The target was OmpW from Alcanivoracaceae, a member of a family of β-barrel outer membrane proteins. The binding site ran from a largely hydrophobic stretch of β-strands, past a cluster of acidic residues, to a nonpolar patch formed by loop, strand and helix residues.

Target sequence: MKLRGQGKNAMALVALMAAGPALAHEAGDFIVRFGAIQVDPDVSSETFDSALPVVGGLGVDVDDDTQLGLTFAYMVTDAIGVELVGATPFTHDIILDTGGSGVVIGETSHLPPTLLAQYYAPSVGPVRAYLGAGINYTLFFDDSIDDAVVSPLLGGADADVKLSNSVGFAWEVGADVAINDNWLFNVSVWNIDIDTEARLYVNDARVDKIDVEIDPWVYMVGLGYRF

Starting minibinder sequence: SRKEHKALAIKITAKISIVTFLILLAIGNKIIAKMDDDDEDALNRKKKVYVGVVMIQIILTVQIYQYVKKYYRKKDREESRREFFENLANQ

The predicted pose of the binder on its target:
Amino acid sequence: MKLRGQGKNAMALVALMAAGPALAHEAGDFIVRFGAIQVDPDVSSETFDSALPVVGGLGVDVDDDTQLGLTFAYMVTDAIGVELVGATPFTHDIILDTGGSGVVIGETSHLPPTLLAQYYAPSVGPVRAYLGAGINYTLFFDDSIDDAVVSPLLGGADADVKLSNSVGFAWEVGADVAINDNWLFNVSVWNIDIDTEARLYVNDARVDKIDVEIDPWVYMVGLGYRF
Amino acid sequence: SRKEHKALAIKITAKISIVTFLILLAIGNKIIAKMDDDDEDALNRKKKVYVGVVMIQIILTVQIYQYVKKYYRKKDREESRREFFENLANQ
Repeated sequence: MKLRGQGKNAMALVALMAAGPALAHEAGDFIVRFGAIQVDPDVSSETFDSALPVVGGLGVDVDDDTQLGLTFAYMVTDAIGVELVGATPFTHDIILDTGGSGVVIGETSHLPPTLLAQYYAPSVGPVRAYLGAGINYTLFFDDSIDDAVVSPLLGGADADVKLSNSVGFAWEVGADVAINDNWLFNVSVWNIDIDTEARLYVNDARVDKIDVEIDPWVYMVGLGYRF
Repeated sequence: SRKEHKALAIKITAKISIVTFLILLAIGNKIIAKMDDDDEDALNRKKKVYVGVVMIQIILTVQIYQYVKKYYRKKDREESRREFFENLANQ
């Protein structure tokens, strides 16, 4: 007779995978997600005009920031959703790329509202994974220059840097994990095309502009409520 | 360096957040111990308390990280300025 332990292990694994409640989003469901959201830029920058003092031939970098995220998703069908991604405003350092750690020359704040269409894969137990693609609009505001760094380099001249607003493509991978019929745990990752111009002003006259690709990875972990 | 300070900020935030989470759990368990267990919906009310604990902890963790990150951002800015001007002076 066959004496095999392999069937026991396979059945135990199948039972474990089937043990949780299935998370079934249905057409008409409204899902609000709340959590910690981080923007982690992957910056690629042009360089400033080589004739400019001190900054010539240098590019810029942008550091990360973490805020409270809030997303709203509506299920158009049992598998297709539409999502609006929001957050409290992000604040990032603007870094002159002098090599090594660079020099912080100022900071900027932004809001990156993002609208996505989503496809939700069939549930695996309590887990429902999804993909999304859509459009990001990034509003930059409260740009500021650190006069303690910049003014001495310009012989006391008044300098400013401003970032232009951006429209770009975004895509997403996420997963909802059921806690009960209404509450869920969520993890999400986005990659967003954020392309901006860094505009350098001296005594209120624009002396240069460079293209900066910020193109961040955005991560969120949190809770959701399905109405 | 920025990388070292980021890693330290995450480490400190994680340690403080574990402590605050244990405190919030203790408070939540005390609230649950005072609840009436005779109701059909008792389990759902207890789950709501723990959902509230997690929601509060998410807010706390983000705020702790922002505070710790601001401290190290200030140190990074001071170090970067000093190094930059020292290098400029040596030219």

The 91-residue binder lay along this site mainly through its long second helix, with a smaller contribution from the first. All structures, and all gains, losses and ties in binding, were estimated by computation rather than measured. In each round, a variant was ranked against the parent sequence, meaning the best design up to that point, and its mutations were carried forward only if it ranked higher.

## Round 1: V51F

Binder Val51, in helix 2, rested against target Trp183. V51F was predicted to be unfavorable for binding. The variant could not be placed on the target with confidence, so its contacts were unknown. An aromatic ring can pair well with tryptophan, but phenylalanine may have needed more room than this position offered.

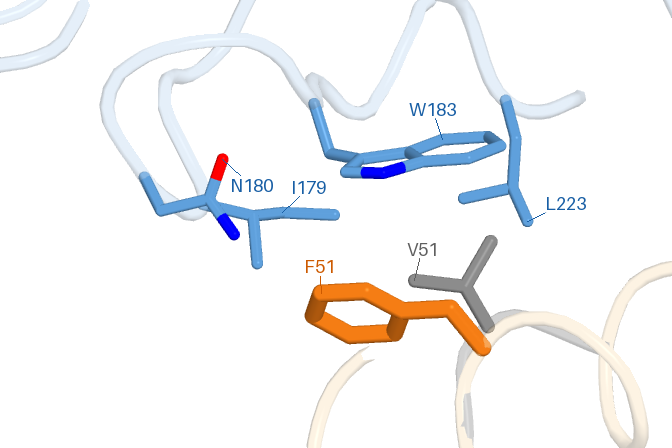
V51F near target Ile179, Asn180, Trp183 and Leu223, with the old side chain in gray, the new one in orange and target residues in blue. Only one of the repeated predictions is pictured each time, with dashes for its possible hydrogen bonds; a bond that most other predictions lack is treated as absent in the text.

## Round 2: I59V

I59V shortened a helix 2 side chain that contacted target Phe34. The mutation was computed to be affinity-neutral, and the parent sequence kept Ile59. Valine still reached Phe34, which suggested that either branched hydrophobic residue could serve there.

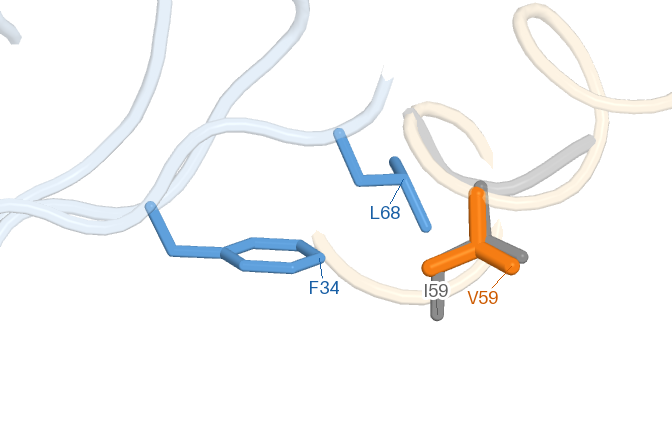
I59V beside target Phe34 and Leu68.

## Round 3: V62I and R77K

Two helix 2 residues changed together. Binder Val62 sat against target Ala36, Gln67 and Leu68, while binder Arg77 formed salt bridges with target Asp93 and Glu107 and touched Val104. Here V62I with R77K lowered predicted binding. No reliable pose emerged. Crowding by the larger isoleucine and the shorter reach of lysine were both plausible causes, and this round did not separate them.

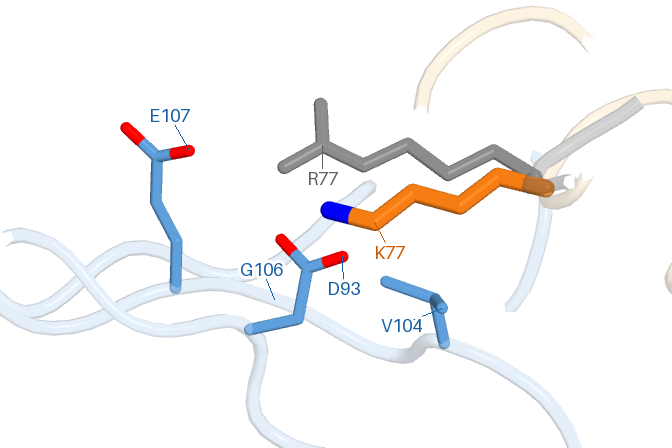
R77K, with the variant laid onto the earlier design's pose, near target Asp93, Val104 and Glu107.

## Round 4: I58L and S80T

In helix 2, binder Ile58 lay over target Gly35 and Leu223, and binder Ser80 hydrogen-bonded to the backbone of target Gly102. The variant with I58L and S80T was predicted to perform worse than the parent sequence. Its placement was uncertain. Both mutations preserved chemical character but altered branching, so a poorer steric fit at either position could have been responsible.

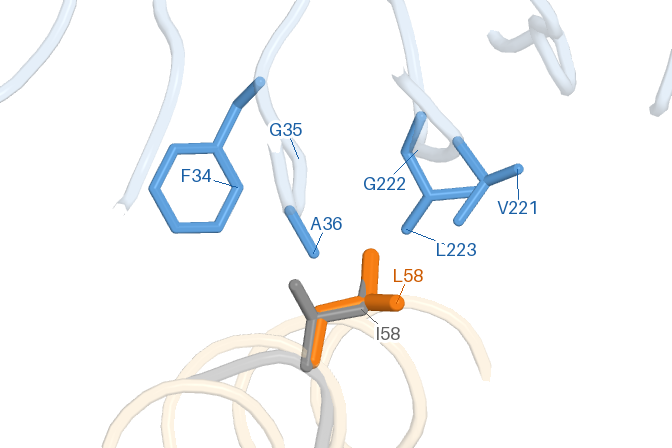
I58L, with the variant superimposed on the earlier design's pose, near target Phe34, Gly35 and Leu223.

## Round 5: R73N

Binder Arg73, in helix 2, formed salt bridges with target Asp63 and Asp93, lay against the latter, and hydrogen-bonded to the backbone of target Thr91. R73N was modelled as unfavorable for binding, and no dependable complex was obtained. Asparagine is short and neutral, so it probably could not replace a long cation between two carboxylates.

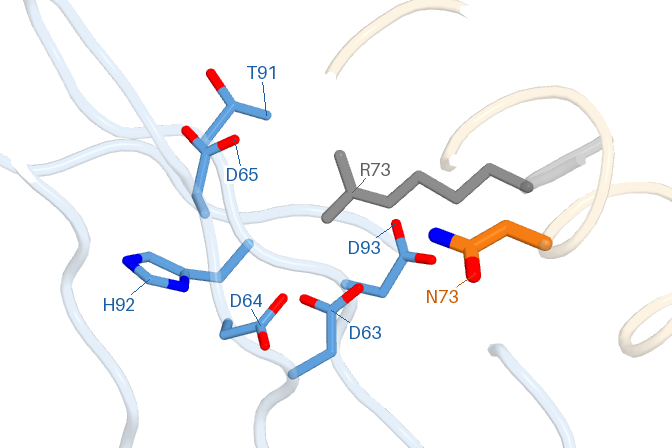
R73N among target Asp63, Thr91 and Asp93.

## Round 6: V62T

V62T exchanged a methyl group for a hydroxyl where binder helix 2 met target Ala36, Gln67 and Leu68. The prediction classed it as affinity-reducing, with no well-defined binding mode. Because threonine and valine have nearly the same shape, the likely cost was the burial of a polar group in a mostly nonpolar contact.

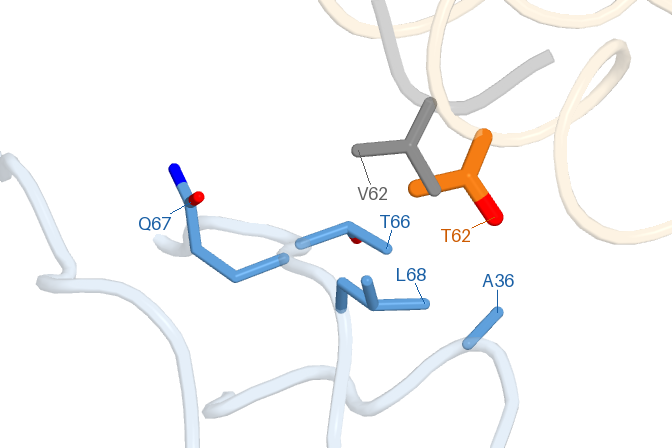
V62T beside target Ala36, Thr66, Gln67 and Leu68.

## Round 7: R73Y

R73Y put an aromatic residue in place of the binder arginine that bridged target Asp63 and Asp93. Here the mutation lowered computed binding and left the pose unresolved. Tyrosine is longer than asparagine and can donate a hydrogen bond, but it is also uncharged. Together, the two variants pointed to a need for positive charge at this position.

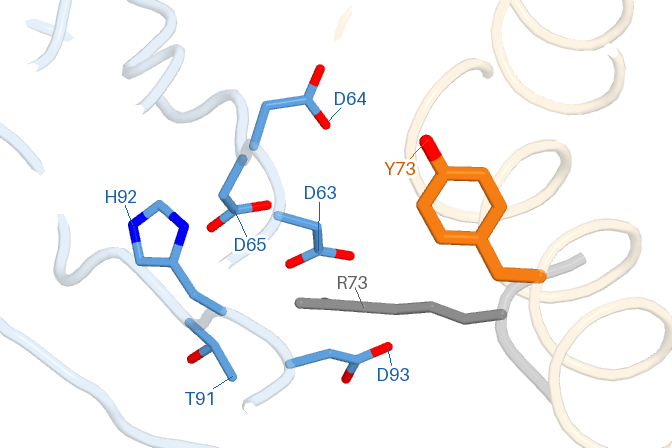
R73Y near target Asp63, Thr91, His92 and Asp93.

## Round 8: R2M and I58K

Binder Arg2, in helix 1, touched target Ile95, and binder Ile58 covered target Gly35 and Leu223. With R2M and I58K, the design performed worse than the parent sequence in the predictions, and no trustworthy contacts could be assigned. Placing a charged lysine on a nonpolar surface seemed the more likely liability, although neither mutation was tested alone.

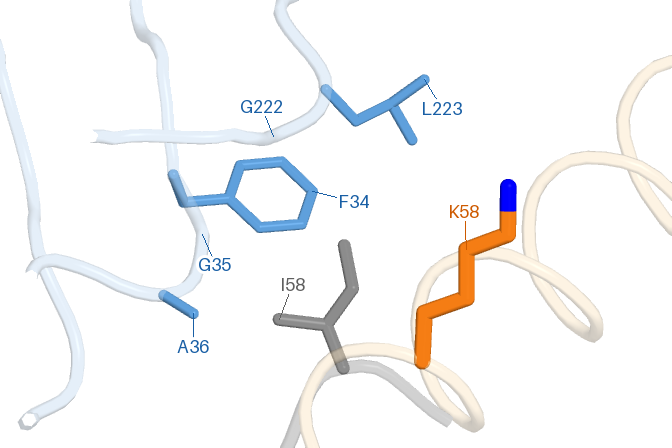
I58K near target Phe34, Gly35 and Leu223.

## Round 9: V62Y and Q66H

These mutations lay one turn apart on helix 2. Binder Val62 contacted target Ala36, Gln67 and Leu68, and binder Gln66 hydrogen-bonded to target Asp65 and the backbone of target Thr66. The pair was predicted to be unfavorable for binding and gave no convincing pose. Tyrosine may have been too bulky for the space valine occupied, or histidine may have failed to reproduce the hydrogen bonds of glutamine.

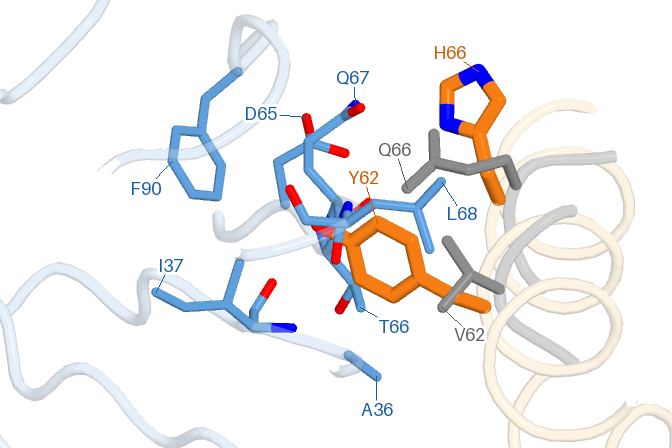
V62Y and Q66H, with the variant laid onto the earlier design's pose, near target Ala36, Asp65, Thr66, Gln67 and Leu68.

## Round 10: K6Y

Binder Lys6 linked helix 1 to target Asp64 through a salt bridge. K6Y was computed to be affinity-reducing, and the binder's position became uncertain. Neutral tyrosine cannot form that ion pair, so the mutation presumably removed one of the few attachments of helix 1.

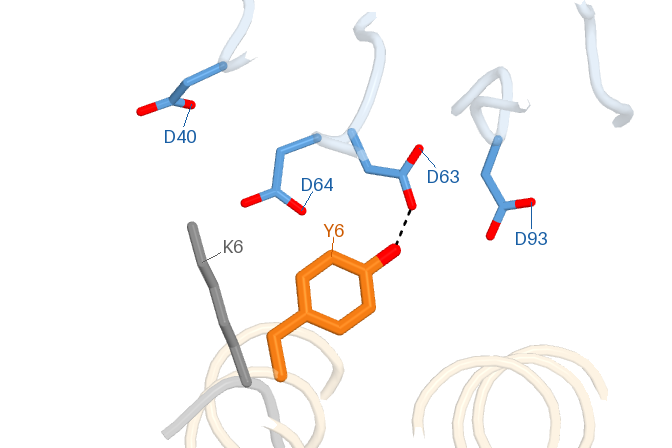
K6Y near target Asp40, Asp63, Asp64 and Asp93.

## Round 11: R81G

Toward the end of helix 2, binder Arg81 paired with target Asp146 and leaned on target Val149. Here R81G lowered modelled binding. The variant had no reliably predicted orientation. Glycine offers neither the charge nor the aliphatic stem behind those contacts, and its flexibility may also have destabilized the helix.

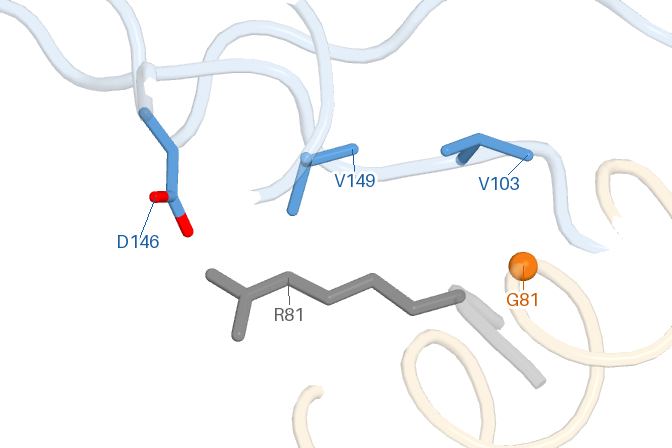
R81G near target Val103, Asp146 and Val149.

## Round 12: K48D

K48D reversed the charge of binder Lys48, a residue early in helix 2 with no persistent target contact. The variant was predicted to perform better than the parent sequence and replaced it.

Binder Asp48 hydrogen-bonded to target Asn180. Elsewhere, binder Tyr50 gained a contact with target Ala12 and binder Arg73 a salt bridge with target Glu107, while binder Lys69 lost its salt bridge with target Asp64. A carboxylate is a good acceptor for the asparagine amide and may have anchored this end of the helix, although the distant shifts could also have contributed.

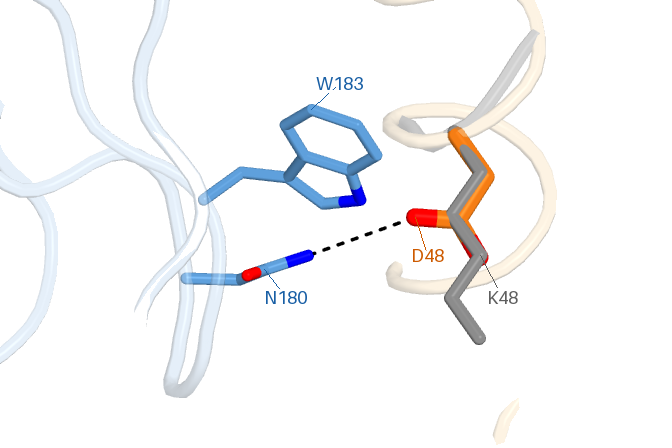
K48D, with the old binder laid onto the new pose, beside target Asn180 and Trp183.

## Round 13: R77K

R77K was made alone in the new parent sequence, at the binder arginine that engaged target Asp93, Glu107 and Val104. It was computed to be unfavorable for binding, and the complex could not be modelled with confidence. Since the charge was preserved, the result suggested that this position depended on the reach of arginine or on its broad guanidinium group.

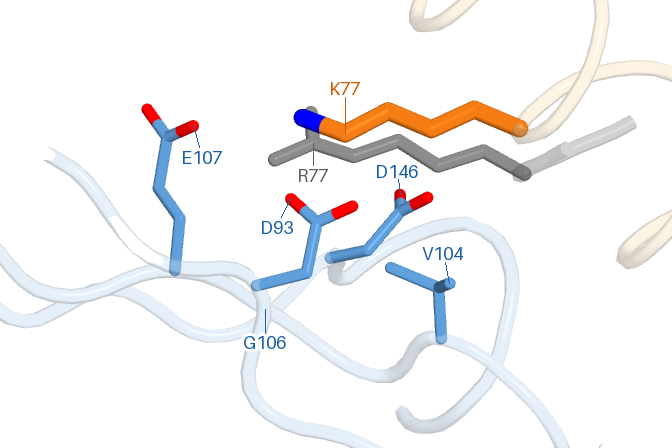
R77K among target Asp93, Val104 and Glu107.

## Round 14: L43E and R73K

Binder Leu43, early in helix 2, had no consistent partner on the target. Binder Arg73 now lay against target Asp93 and formed salt bridges with it and with Glu107. The combination of L43E and R73K was predicted to be affinity-reducing and was not retained.

Binder Glu43 likewise made no lasting contact, while Lys73 paired with target Asp63 and Asp93 but not Glu107. Binder Lys47, Lys69 and Ser80 gained contacts with target Leu16, Asp64 and the Gly102 backbone, respectively. These contacts did not readily explain the decline, which could not be assigned to either mutation.

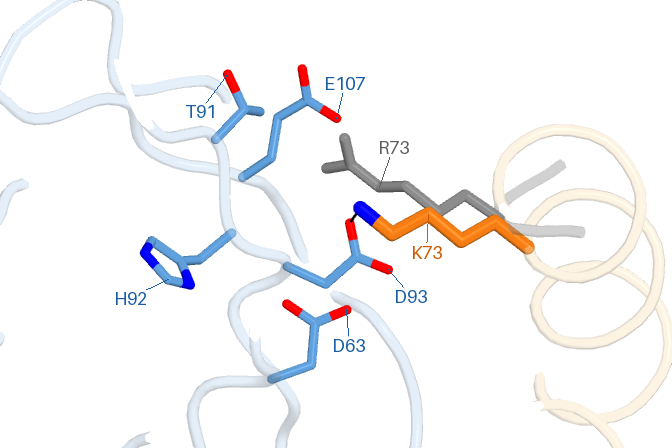
R73K among target Asp63, Asp93 and Glu107.

## Round 15: K69Q and R73K

R73K was next combined with K69Q, one helical turn away. Binder Lys69 formed a salt bridge with target Asp65 and a hydrogen bond to the Asp64 backbone, and binder Arg73 paired with target Asp93 and Glu107. Here the two mutations raised predicted binding, and both entered the parent sequence.

Binder Gln69 only grazed target Asp64, while Lys73 formed a salt bridge with target Asp63 and took over the hydrogen bond to the Asp64 backbone. Removing a neighboring positive charge may have let Lys73 settle against this acidic loop. The contacts alone did not account for the gain, however, and neither mutation was isolated.

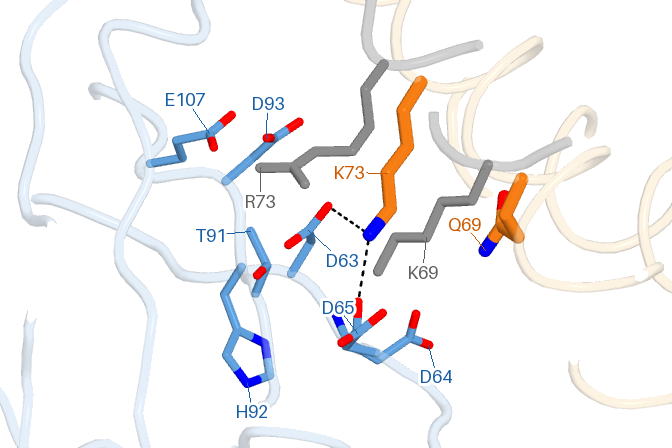
K69Q and R73K near target Asp63, Asp64, Asp65 and Asp93.

## Round 16: K6N and R77N

K6N and R77N neutralized one binder residue in each helix. Lys6 had paired with target Asp64, and Arg77 had bridged target Asp93 and Glu107 while touching Val104. The variant was modelled as performing worse than the parent sequence. Binder Asn6 scarcely reached Asp64, and Asn77 kept only the Val104 contact. The lost salt bridges were the probable cause, consistent with earlier rounds at both positions.

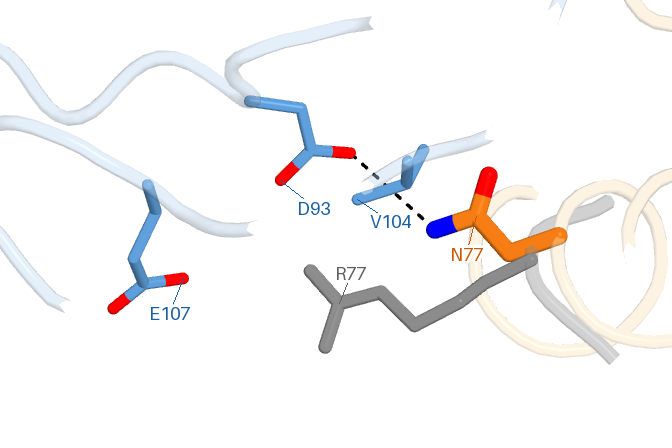
R77N near target Asp93, Val104 and Glu107.

## Round 17: K47I

In the parent sequence, Lys47 of binder helix 2 touched target Leu16 and hydrogen-bonded to the backbone of target Ile179. K47I was predicted to be favorable for binding and was carried forward.

Binder Ile47 packed against target Asn180, which also gained a hydrogen bond with binder Asn44, and binder Ile59 added a contact with target Leu68. A compact nonpolar side chain may have fitted against the Asn180 loop better than a long, charged one.

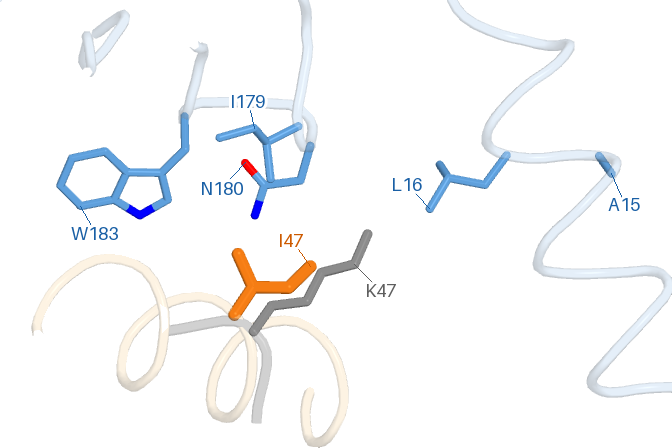
K47I near target Leu16, Ile179, Asn180 and Trp183.

## Round 18: I47V

I47V removed one carbon from the binder isoleucine that rested on target Asn180. The prediction classed it as affinity-neutral, so Ile47 stayed. Valine made only glancing contact with target Ile179, Asn180 and Trp183, and the hydrogen bond from binder Asn44 disappeared. The previous gain therefore probably owed more to replacing lysine with a small hydrophobic residue than to that bond.

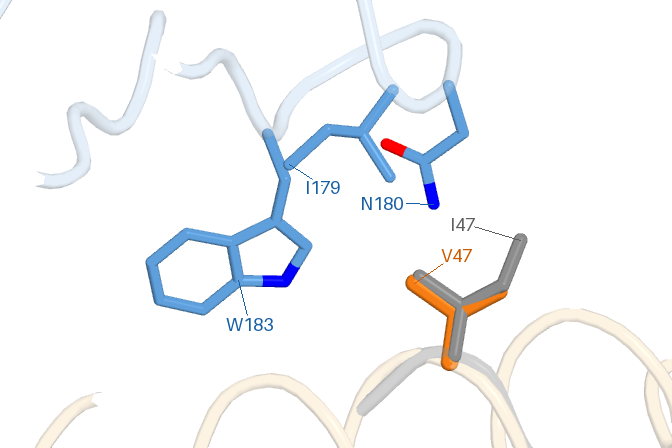
I47V beside target Ile179, Asn180 and Trp183.

## Final design and site preferences

The best design was the round 17 variant, which carried K47I, K48D, K69Q and R73K. It ranked far above the starting sequence in predicted binding, and its interface was modelled with confidence. In this complex, binder Asp48 hydrogen-bonded to target Trp183 rather than Asn180.

Final sequence: SRKEHKALAIKITAKISIVTFLILLAIGNKIIAKMDDDDEDALNRKIDVYVGVVMIQIILTVQIYQYVQKYYKKKDREESRREFFENLANQ

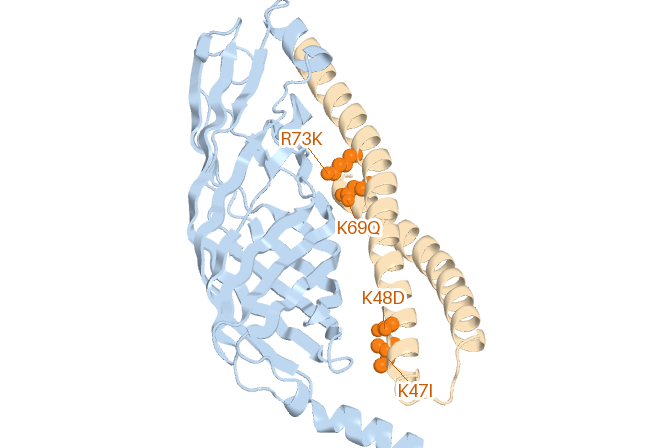
The whole final complex, with the target in pale blue, the binder in pale orange and the side chains that differ from the start as orange spheres.

The predictions favored a long helix whose chemistry followed that of the site. Near target Asn180 and Trp183, they preferred isoleucine or valine at binder position 47 and aspartate at 48 over lysine at either. Along the strands, they favored modestly sized hydrophobic binder residues: Val51 on target Trp183, Ile58 on Gly35 and Leu223, isoleucine or valine at 59 on Phe34, and Val62 on Ala36 and Leu68. Binder Val54, Met55 and Tyr65 extended this face, and binder Phe84 and Phe85 covered the patch around target Leu153, but none of these was varied.

Opposite the acidic residues, the predictions favored specifically placed cations on the binder: Lys6 for target Asp64, Lys73 for Asp63, Arg77 for Asp93 and Arg81 for Asp146. Lys73 was favored only in combination with Gln69. Binder Gln66 and Ser80 supplied hydrogen bonds to the target backbone, although neither was tested alone.

The changes to avoid, according to the predictions, were an aromatic ring at binder position 51, a polar group at 62, loss of positive charge at 6, 73 or 81, and even the conservative switch to lysine at 77. Larger residues at 62 and leucine or lysine at 58 also appeared unfavorable, on the weaker evidence of paired mutations.